Mutating a minibinder against a cyanobacterial DUF4359 protein

The starting design is a helical minibinder of 91 residues: SIAEEIARALGAKDPEIREEFAREYAKIEGDPEMADMIARAARIKLSQKIADASGMSEEEADDLGNRMLSALIAQSKNPDDLEGFKAVYDQ

Its target is a DUF4359 domain-containing protein from Cyanophyceae: MSWQGSVLSAGLATLIGGTGVWLTEALIAPQASQAYTSRLDLFLARESGETYDTLLRRAEMAARAGAQRSFDQDLLITNVSVTVVVEGDGVTVPILALRVDRDEWRARPETTYWATYYRTAEMLLNLPASSLGL

The predicted pose of the binder on its target:
């Protein structure tokens, strides 16, 4: 007789599973309707003699590391916005921005796939009186 | 365009480079924060070019670069193309 209370516990696990899914979705849905974005600004100094391509690779690696760390440190974050800003030649210019949600990043944790690139940074860091004549 | 004239003032003698600068700047018009940072960087580069070319102090070059930028904005017939540069000018 009492064994079937244990099977009832398996039935409760089913109810908890179904109820838990609904309650989890209800709890998550109210919180998920609020995008919780971690914003991160990363600053890189341009190194002497560094090509733009090398600088860009450093920026991509920094953004990947920043996004991954942000998601790892706070389970409530749904979105990350990483802006990489370069300092060089007395100017400060954005070189790329990485804006992803957690599911996007989990599926493809690659800066090159998601990032917006600001090619004006290449010109402003390498736009001397004549980038063609200097 | 005004972005081409700014590139010219920065020393881009090749029209293709000036056109490329204007094309790349236009891509960021939908992001005012980035447009503002890029315009600010362009103004600083203009001041550096003036100081290097003329031998004047950085302070004098900054003043002249700011007046040149405001003059270019005043000549623009399409003020929406200058939103980033207008933000820098108004500082």
């Amino acid at each position: 007789m009492s064994w079937q209370g244990s099977v009832l516990s398996a039935g409760l696990a089913t109810l908890i599973g179904g109820t838990g899914v609904w309650l989890t979705e209800a709890l998550i849905a109210p919180q998920a309707s609020q995008a919780y974005t971690s914003r991160l600004d990363l600053f890189l100094a341009r190194e002497s003699g560094e090509t733009y391509d090398t600088l860009l690779r450093r920026a991509e690696m920094a953004a990947r590391a920043g996004a991954q760390r942000s998601f790892d440190q706070d389970l409530l974050i749904t979105n990350v916005s990483v802006t990489v800003v370069v300092e060089g030649d007395g100017v400060t210019v954005p070189i790329l921005a990485l804006r992803v949600d957690r599911d996007e990043w989990r599926a493809r944790p690659e800066t090159t796939y998601w990032a917006t690139y600001y090619r004006t940074a290449e010109m402003l860091l390498n736009l001397p009186a004549s980038s063609l004549g200097l | 365009s005004i972005a081409e004239e700014i590139a010219r003032a920065l020393g881009a003698k090749d029209p293709e480079i000036r056109e490329e600068f204007a094309r790349e700047y236009a891509k960021i018009e939908g992001d005012p924060e980035m447009a503002d940072m890029i315009a600010r960087a362009a103004r600083i580069k203009l001041s550096q070019k003036i100081a290097d070319a003329s031998g004047m102090s950085e302070e004098e070059a900054d003043d002249l670069g700011n007046r040149m930028l405001s003059a270019l904005i005043a000549q623009s017939k399409n003020p929406d193309d200058l939103e980033g540069f207008k933000a820098v000018y108004d500082q």

The binder's second helix lies along target Y118, R119, M123 and L124. Its third helix covers strand residues, including target T83, V91 and P94, while binder D31 and E33 form salt bridges with target R99 and R39. All structures and outcomes here are computed from modeled interfaces rather than measured. Each candidate is made from the parent, the best design so far, and compared with it. Residues belong to the binder unless marked as the target's.

What comes of I to L at position 28, which rests against target Y118? The mutation is computed to be strongly favorable, and this candidate becomes the parent. L28 keeps the same partner, while E20 gains packing on target R119 and I38 on target A121. Moving the side chain's branch away from the backbone may let the helices settle more closely.

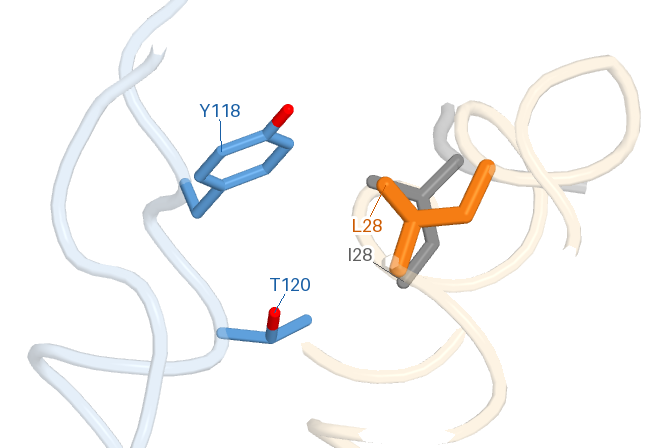
I to L at position 28 beside target Y118 and T120, with the old side chain gray, the new one orange and target residues blue. The close-ups each come from a single predicted structure, whose polar contacts are dashed; the description keeps to bonds found in a majority of the models.

How about I to R at position 17, which only grazes target M123? This is expected to reduce affinity, so the parent stays. R17 makes no closer contact, and I38 loses target A121. A charged group probably offers little to this nonpolar patch.

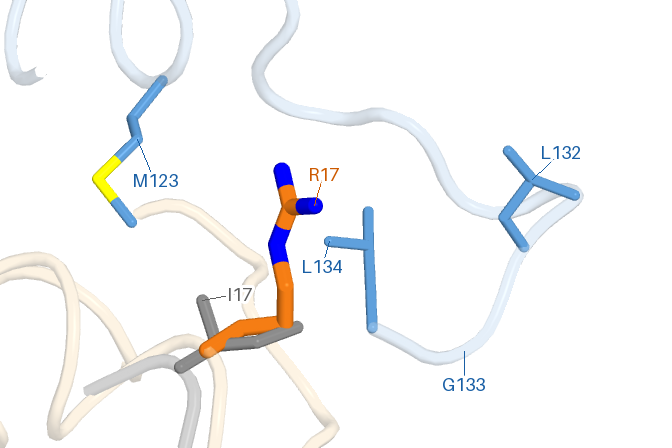
I to R at position 17, with target M123 and L132.

What if I to L at position 17, E to D at 24 and M to K at 34 come together? I17 brushes target M123, E24 packs against target R119, and M34 against target T83, P94 and Y118. The set is computed to be favorable and is carried forward. In a shifted pose, L17 meets target M123 and L124, and K34 forms a salt bridge with target D41 while lying on target T83 and V85. D24 hydrogen bonds to the backbone of target R119 and T120 and to that threonine's side chain. E20 and F21 gain backbone hydrogen bonds with target T120, though L10 and F21 lose hydrophobic contacts. The new polar pairings plausibly outweigh those losses, but no single mutation can be credited.

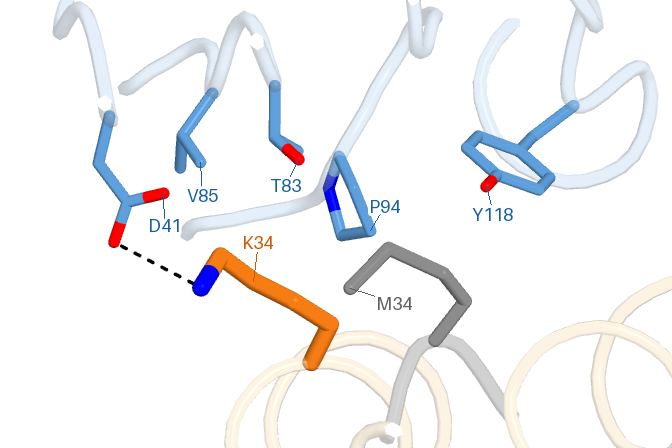
M to K at position 34, with target D41, T83 and V85.

How does K to E at position 27 fare, where lysine lies against target T116 and Y118? It is computed to be strongly unfavorable and is dropped. E27 forms a salt bridge with target R99, but the pose shifts: E16 and E20 leave target M123, and E20 loses its hydrogen bond with target T120. The bridge and some new packing elsewhere apparently fail to compensate.

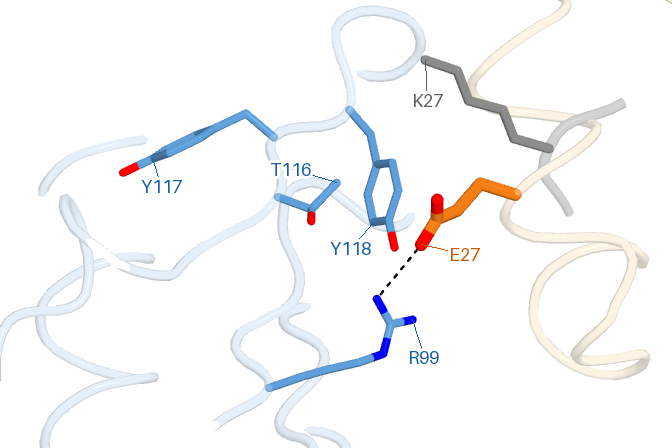
K to E at position 27, with target R99, T116 and Y118.

What follows from L to I at position 17, D to E at 24, L to I at 28 and K to L at 45? L17 touches target M123 and L124, D24 bonds to target R119 and T120, and L28 meets target Y118. K45 bonds to the backbone of target D89 and lies across target V91 and L124. The candidate is expected to reduce affinity sharply and is discarded. No reliable pose emerges, though undoing three accepted mutations and removing a hydrogen bond donor could all contribute.

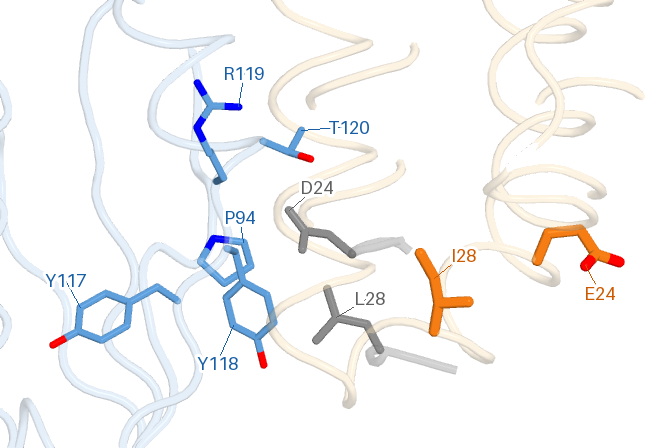
D to E at position 24 and L to I at 28, laid onto the parent's pose near target Y118, R119 and T120.

And D to I at position 14, which skims target M123 and L127, with A to W at 42, which sits against target L124? The pair is computed to be highly unfavorable, leaving the parent in place. The binder cannot be placed with confidence. Tryptophan may crowd a space suited to alanine, although its effect is not isolated.

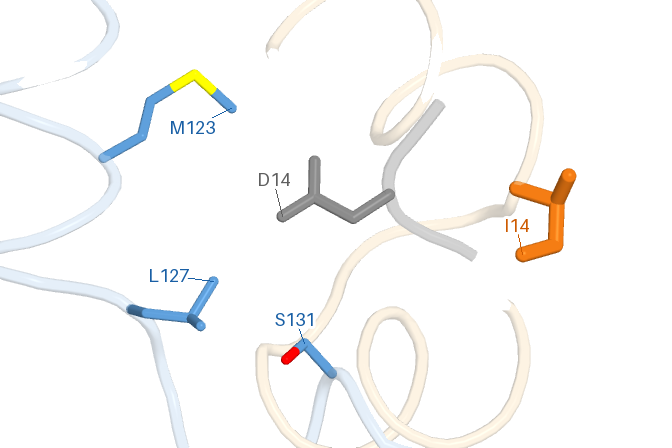
D to I at position 14, laid onto the parent's pose near target M123 and L127.

What happens with L to Y at position 28, E to H at 33 and I to Y at 44? L28 contacts target Y118, E33 lies near the like charge of target D41, and I44 contacts target V91. These mutations are expected to reduce affinity greatly and are not kept. There is no dependable pose, but two added aromatic rings may be too bulky here.

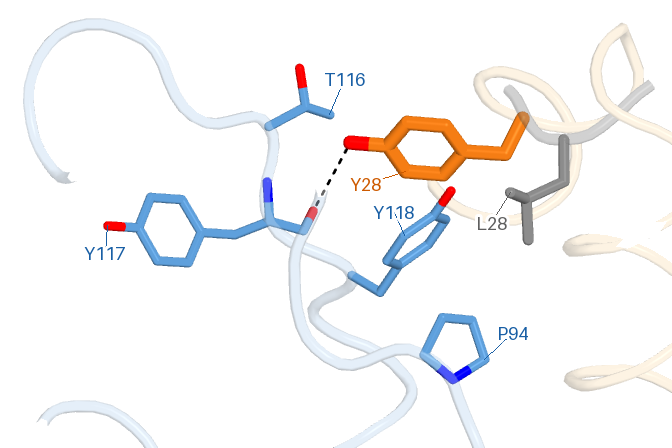
L to Y at position 28, with target P94 and Y118.

What of K to N at position 34 and K to E at 45, whose lysines pair with target D41 and the backbone of target D89, respectively? The result is computed to be very unfavorable, and both lysines stay. The pose is uncertain. Losing two positive groups that reach target oxygens is a likely cause.

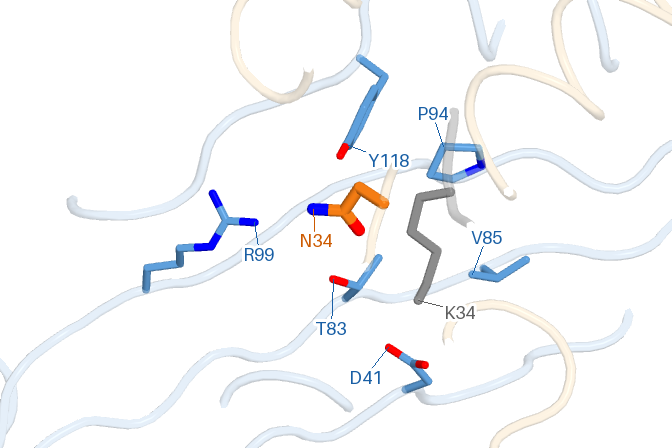
K to N at position 34, with target D41, T83 and V85.

How do A to Y at position 3 and D to L at 14 compare, when A3 has no lasting target contact and D14 only skims target M123 and L127? They are expected to enhance affinity, giving a new parent. Neither new residue holds a target contact, and K49 loses its packing on target L132, so the contacts do not explain the gain.

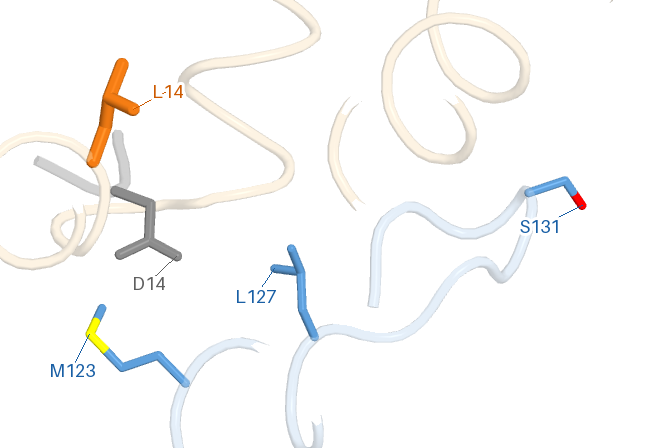
D to L at position 14, with target M123, L127 and S131.

What results from E to R at position 16, A to E at 42 and K to E at 45? E16 has a salt bridge with target R119, A42 touches target L124, and K45 bonds to the backbone of target D89. Computed to be strongly unfavorable, the candidate is set aside. It has no trustworthy pose. Two charge reversals could turn attraction into repulsion, and E42 would put a charge against a leucine.

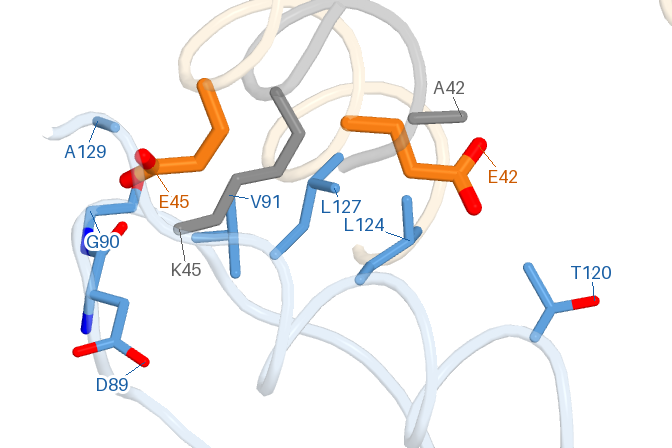
K to E at position 45 and A to E at 42, laid onto the parent's pose near target D89, V91 and L124.

What about K to E at position 27, now with I to L at 38, L to V at 69 and S to A at 76? K27 touches target T116, I38 touches target V93 and T120, and the others lack steady target partners. The combination is computed to be favorable and becomes the parent. E27 bridges to target R99 and lies against target T116 and Y118, while L38 retains target T120. Since E27 alone fares poorly in an earlier parent, its effect seems to depend on the surrounding sequence, which may now allow the bridge without displacing the binder.

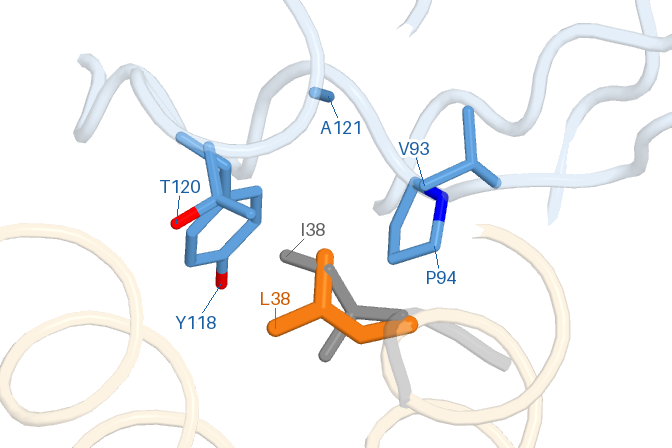
I to L at position 38, with target V93, P94 and T120.

What is the effect of I to L at position 2 and A to S at 74, neither in steady contact with the target? Predicted affinity is about the same, and the parent is retained. The replacements also stay off the interface.

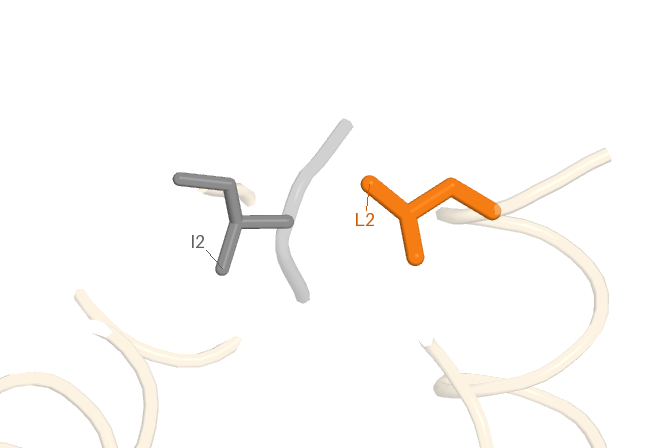
I to L at position 2, with the old binder laid onto the new pose and no target residue nearby.

How does the binder take A to N at position 12, E to P at 58 and Q to L at 75, all without regular target partners? The set is computed to be neutral and is not adopted. None gains a partner, which probably explains the tolerance.

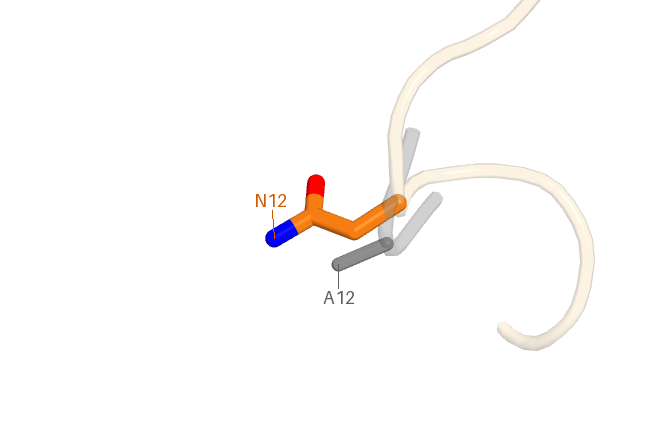
A to N at position 12, with no target residue close enough to draw.

Where do E to K at position 5 and R to D at 40 lead, given that neither holds a target contact? Expected affinity hardly moves, so the parent stands. Both reversed charges remain unengaged, presumably too far from the target to matter.

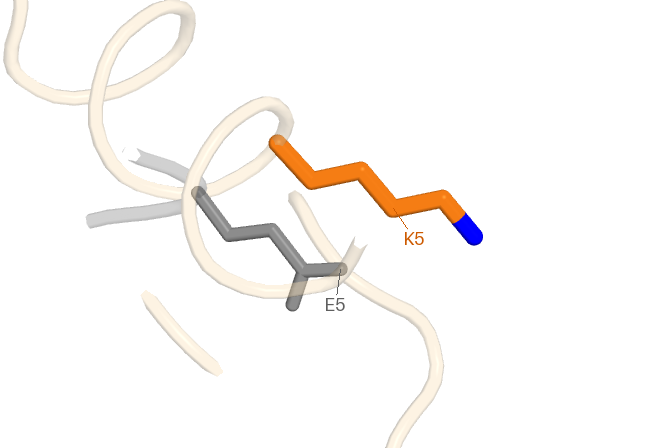
E to K at position 5, with no target residue in range.

And Q to N at position 91, the binder's last residue, which has no stable target contact? This is computed to make little difference and is left out. N91 finds no partner either. K45 loses its hydrogen bond to target D89, at no evident cost.

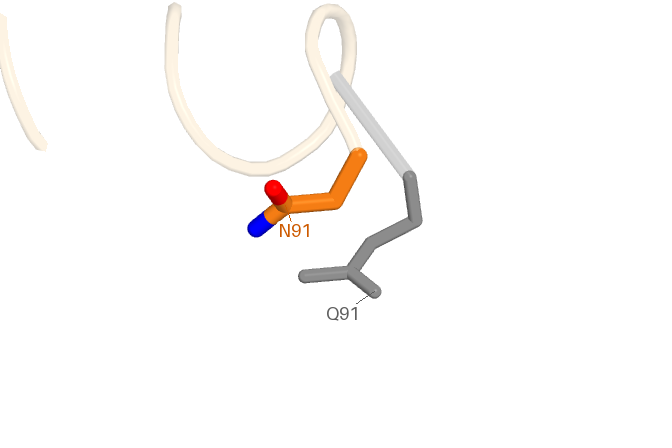
Q to N at position 91, with no target residue nearby.

What does Y to F at position 89 do, on the fifth helix and outside the interface? Predicted affinity is essentially level, and the tyrosine stays. F89 remains unengaged, D52 gains contact with target S130, and K45 again loses its bond to target D89, suggesting that this bond is dispensable.

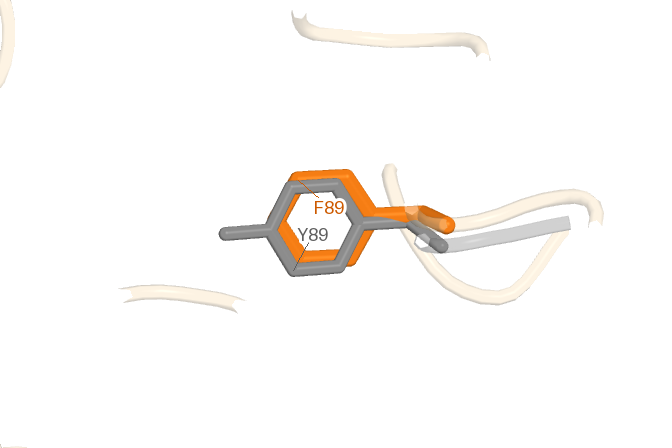
Y to F at position 89, with no target residue close by.

What if A to Y at position 9, L to I at 17, E to K at 20 and A to T at 42 are combined? A9 has no steady target partner, L17 touches target M123, E20 engages target R119, T120 and M123, and A42 meets target L124. This is expected to reduce affinity greatly and is rejected. No pose is reliable. K20 may repel target R119, and side chains branched near the backbone may fit poorly at 17 and 42.

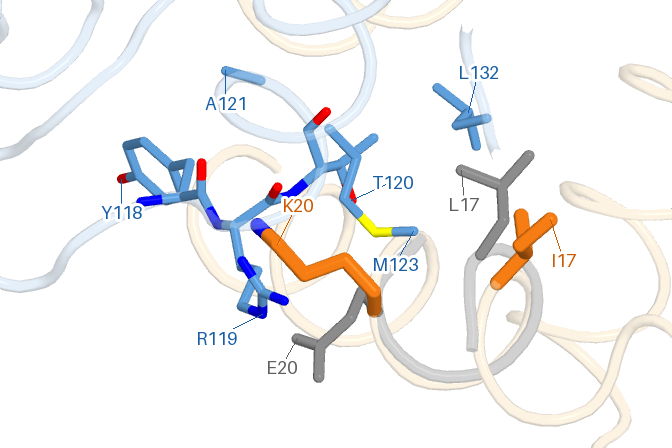
E to K at position 20 and L to I at 17, laid onto the parent's pose near target R119, T120 and M123.

How does K to A at position 49 turn out, where lysine just brushes target L132? It is computed to be neutral, and the parent remains. A49 gives up that faint contact, which seems to contribute little.

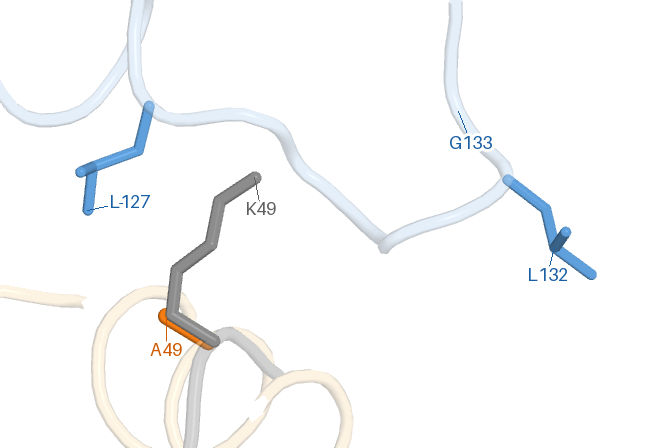
K to A at position 49, with target L127 and L132.

What comes of L to N at position 38, K to L at 49 and A to L at 53? L38 rests on target T120, K49 grazes target L132, and A53 has no lasting target contact. The trio is computed to be strongly unfavorable and is not kept. N38 trades target T120 for target P94, which L28 now touches too, while neither new leucine engages. A polar amide in a largely nonpolar site is a plausible but unproven cause.

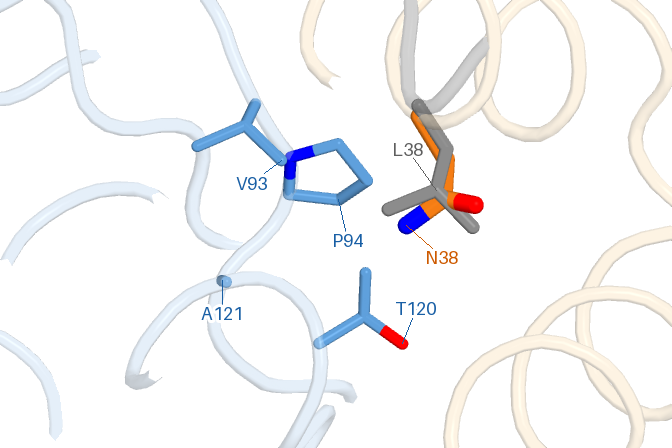
L to N at position 38, with target V93, P94 and T120.

The best design overall carries Y3, L14, L17, D24, E27, L28, K34, L38, V69 and A76, which together are expected to enhance affinity greatly over the start. Its interface is modeled with confidence, and its sequence is: SIYEEIARALGAKLPELREEFARDYAELEGDPEKADMLARAARIKLSQKIADASGMSEEEADDLGNRMVSALIAQAKNPDDLEGFKAVYDQ

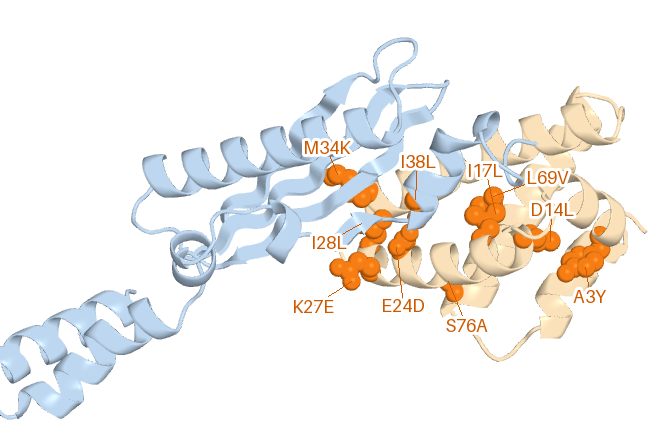
The whole final complex, with the target pale blue, the binder pale orange and side chains that differ from the start as orange spheres.

On the second helix, the predictions favor a mix of acids and hydrophobic residues. A short acid at 24 bonds to target R119 and T120, glutamates at 16 and 20 lie by target R119, and F21 meets target T120. Leucines at 17 and 28 cover target M123 and Y118, with L28 the only gain shown in isolation. E27 can pair with target R99, but is accepted only alongside other mutations.

On the third helix, they favor lysine at 34 facing target D41, nonpolar side chains at 37, 38, 41 and 44 over the target's strands and its T120, and a small alanine at 42 and a long lysine at 45 against target L124. Judging mostly from combined mutations, they disfavor charge reversals at 16, 20 and 45, arginine at 17, aromatic bulk at 28, 42 and 44, and a polar residue at 38.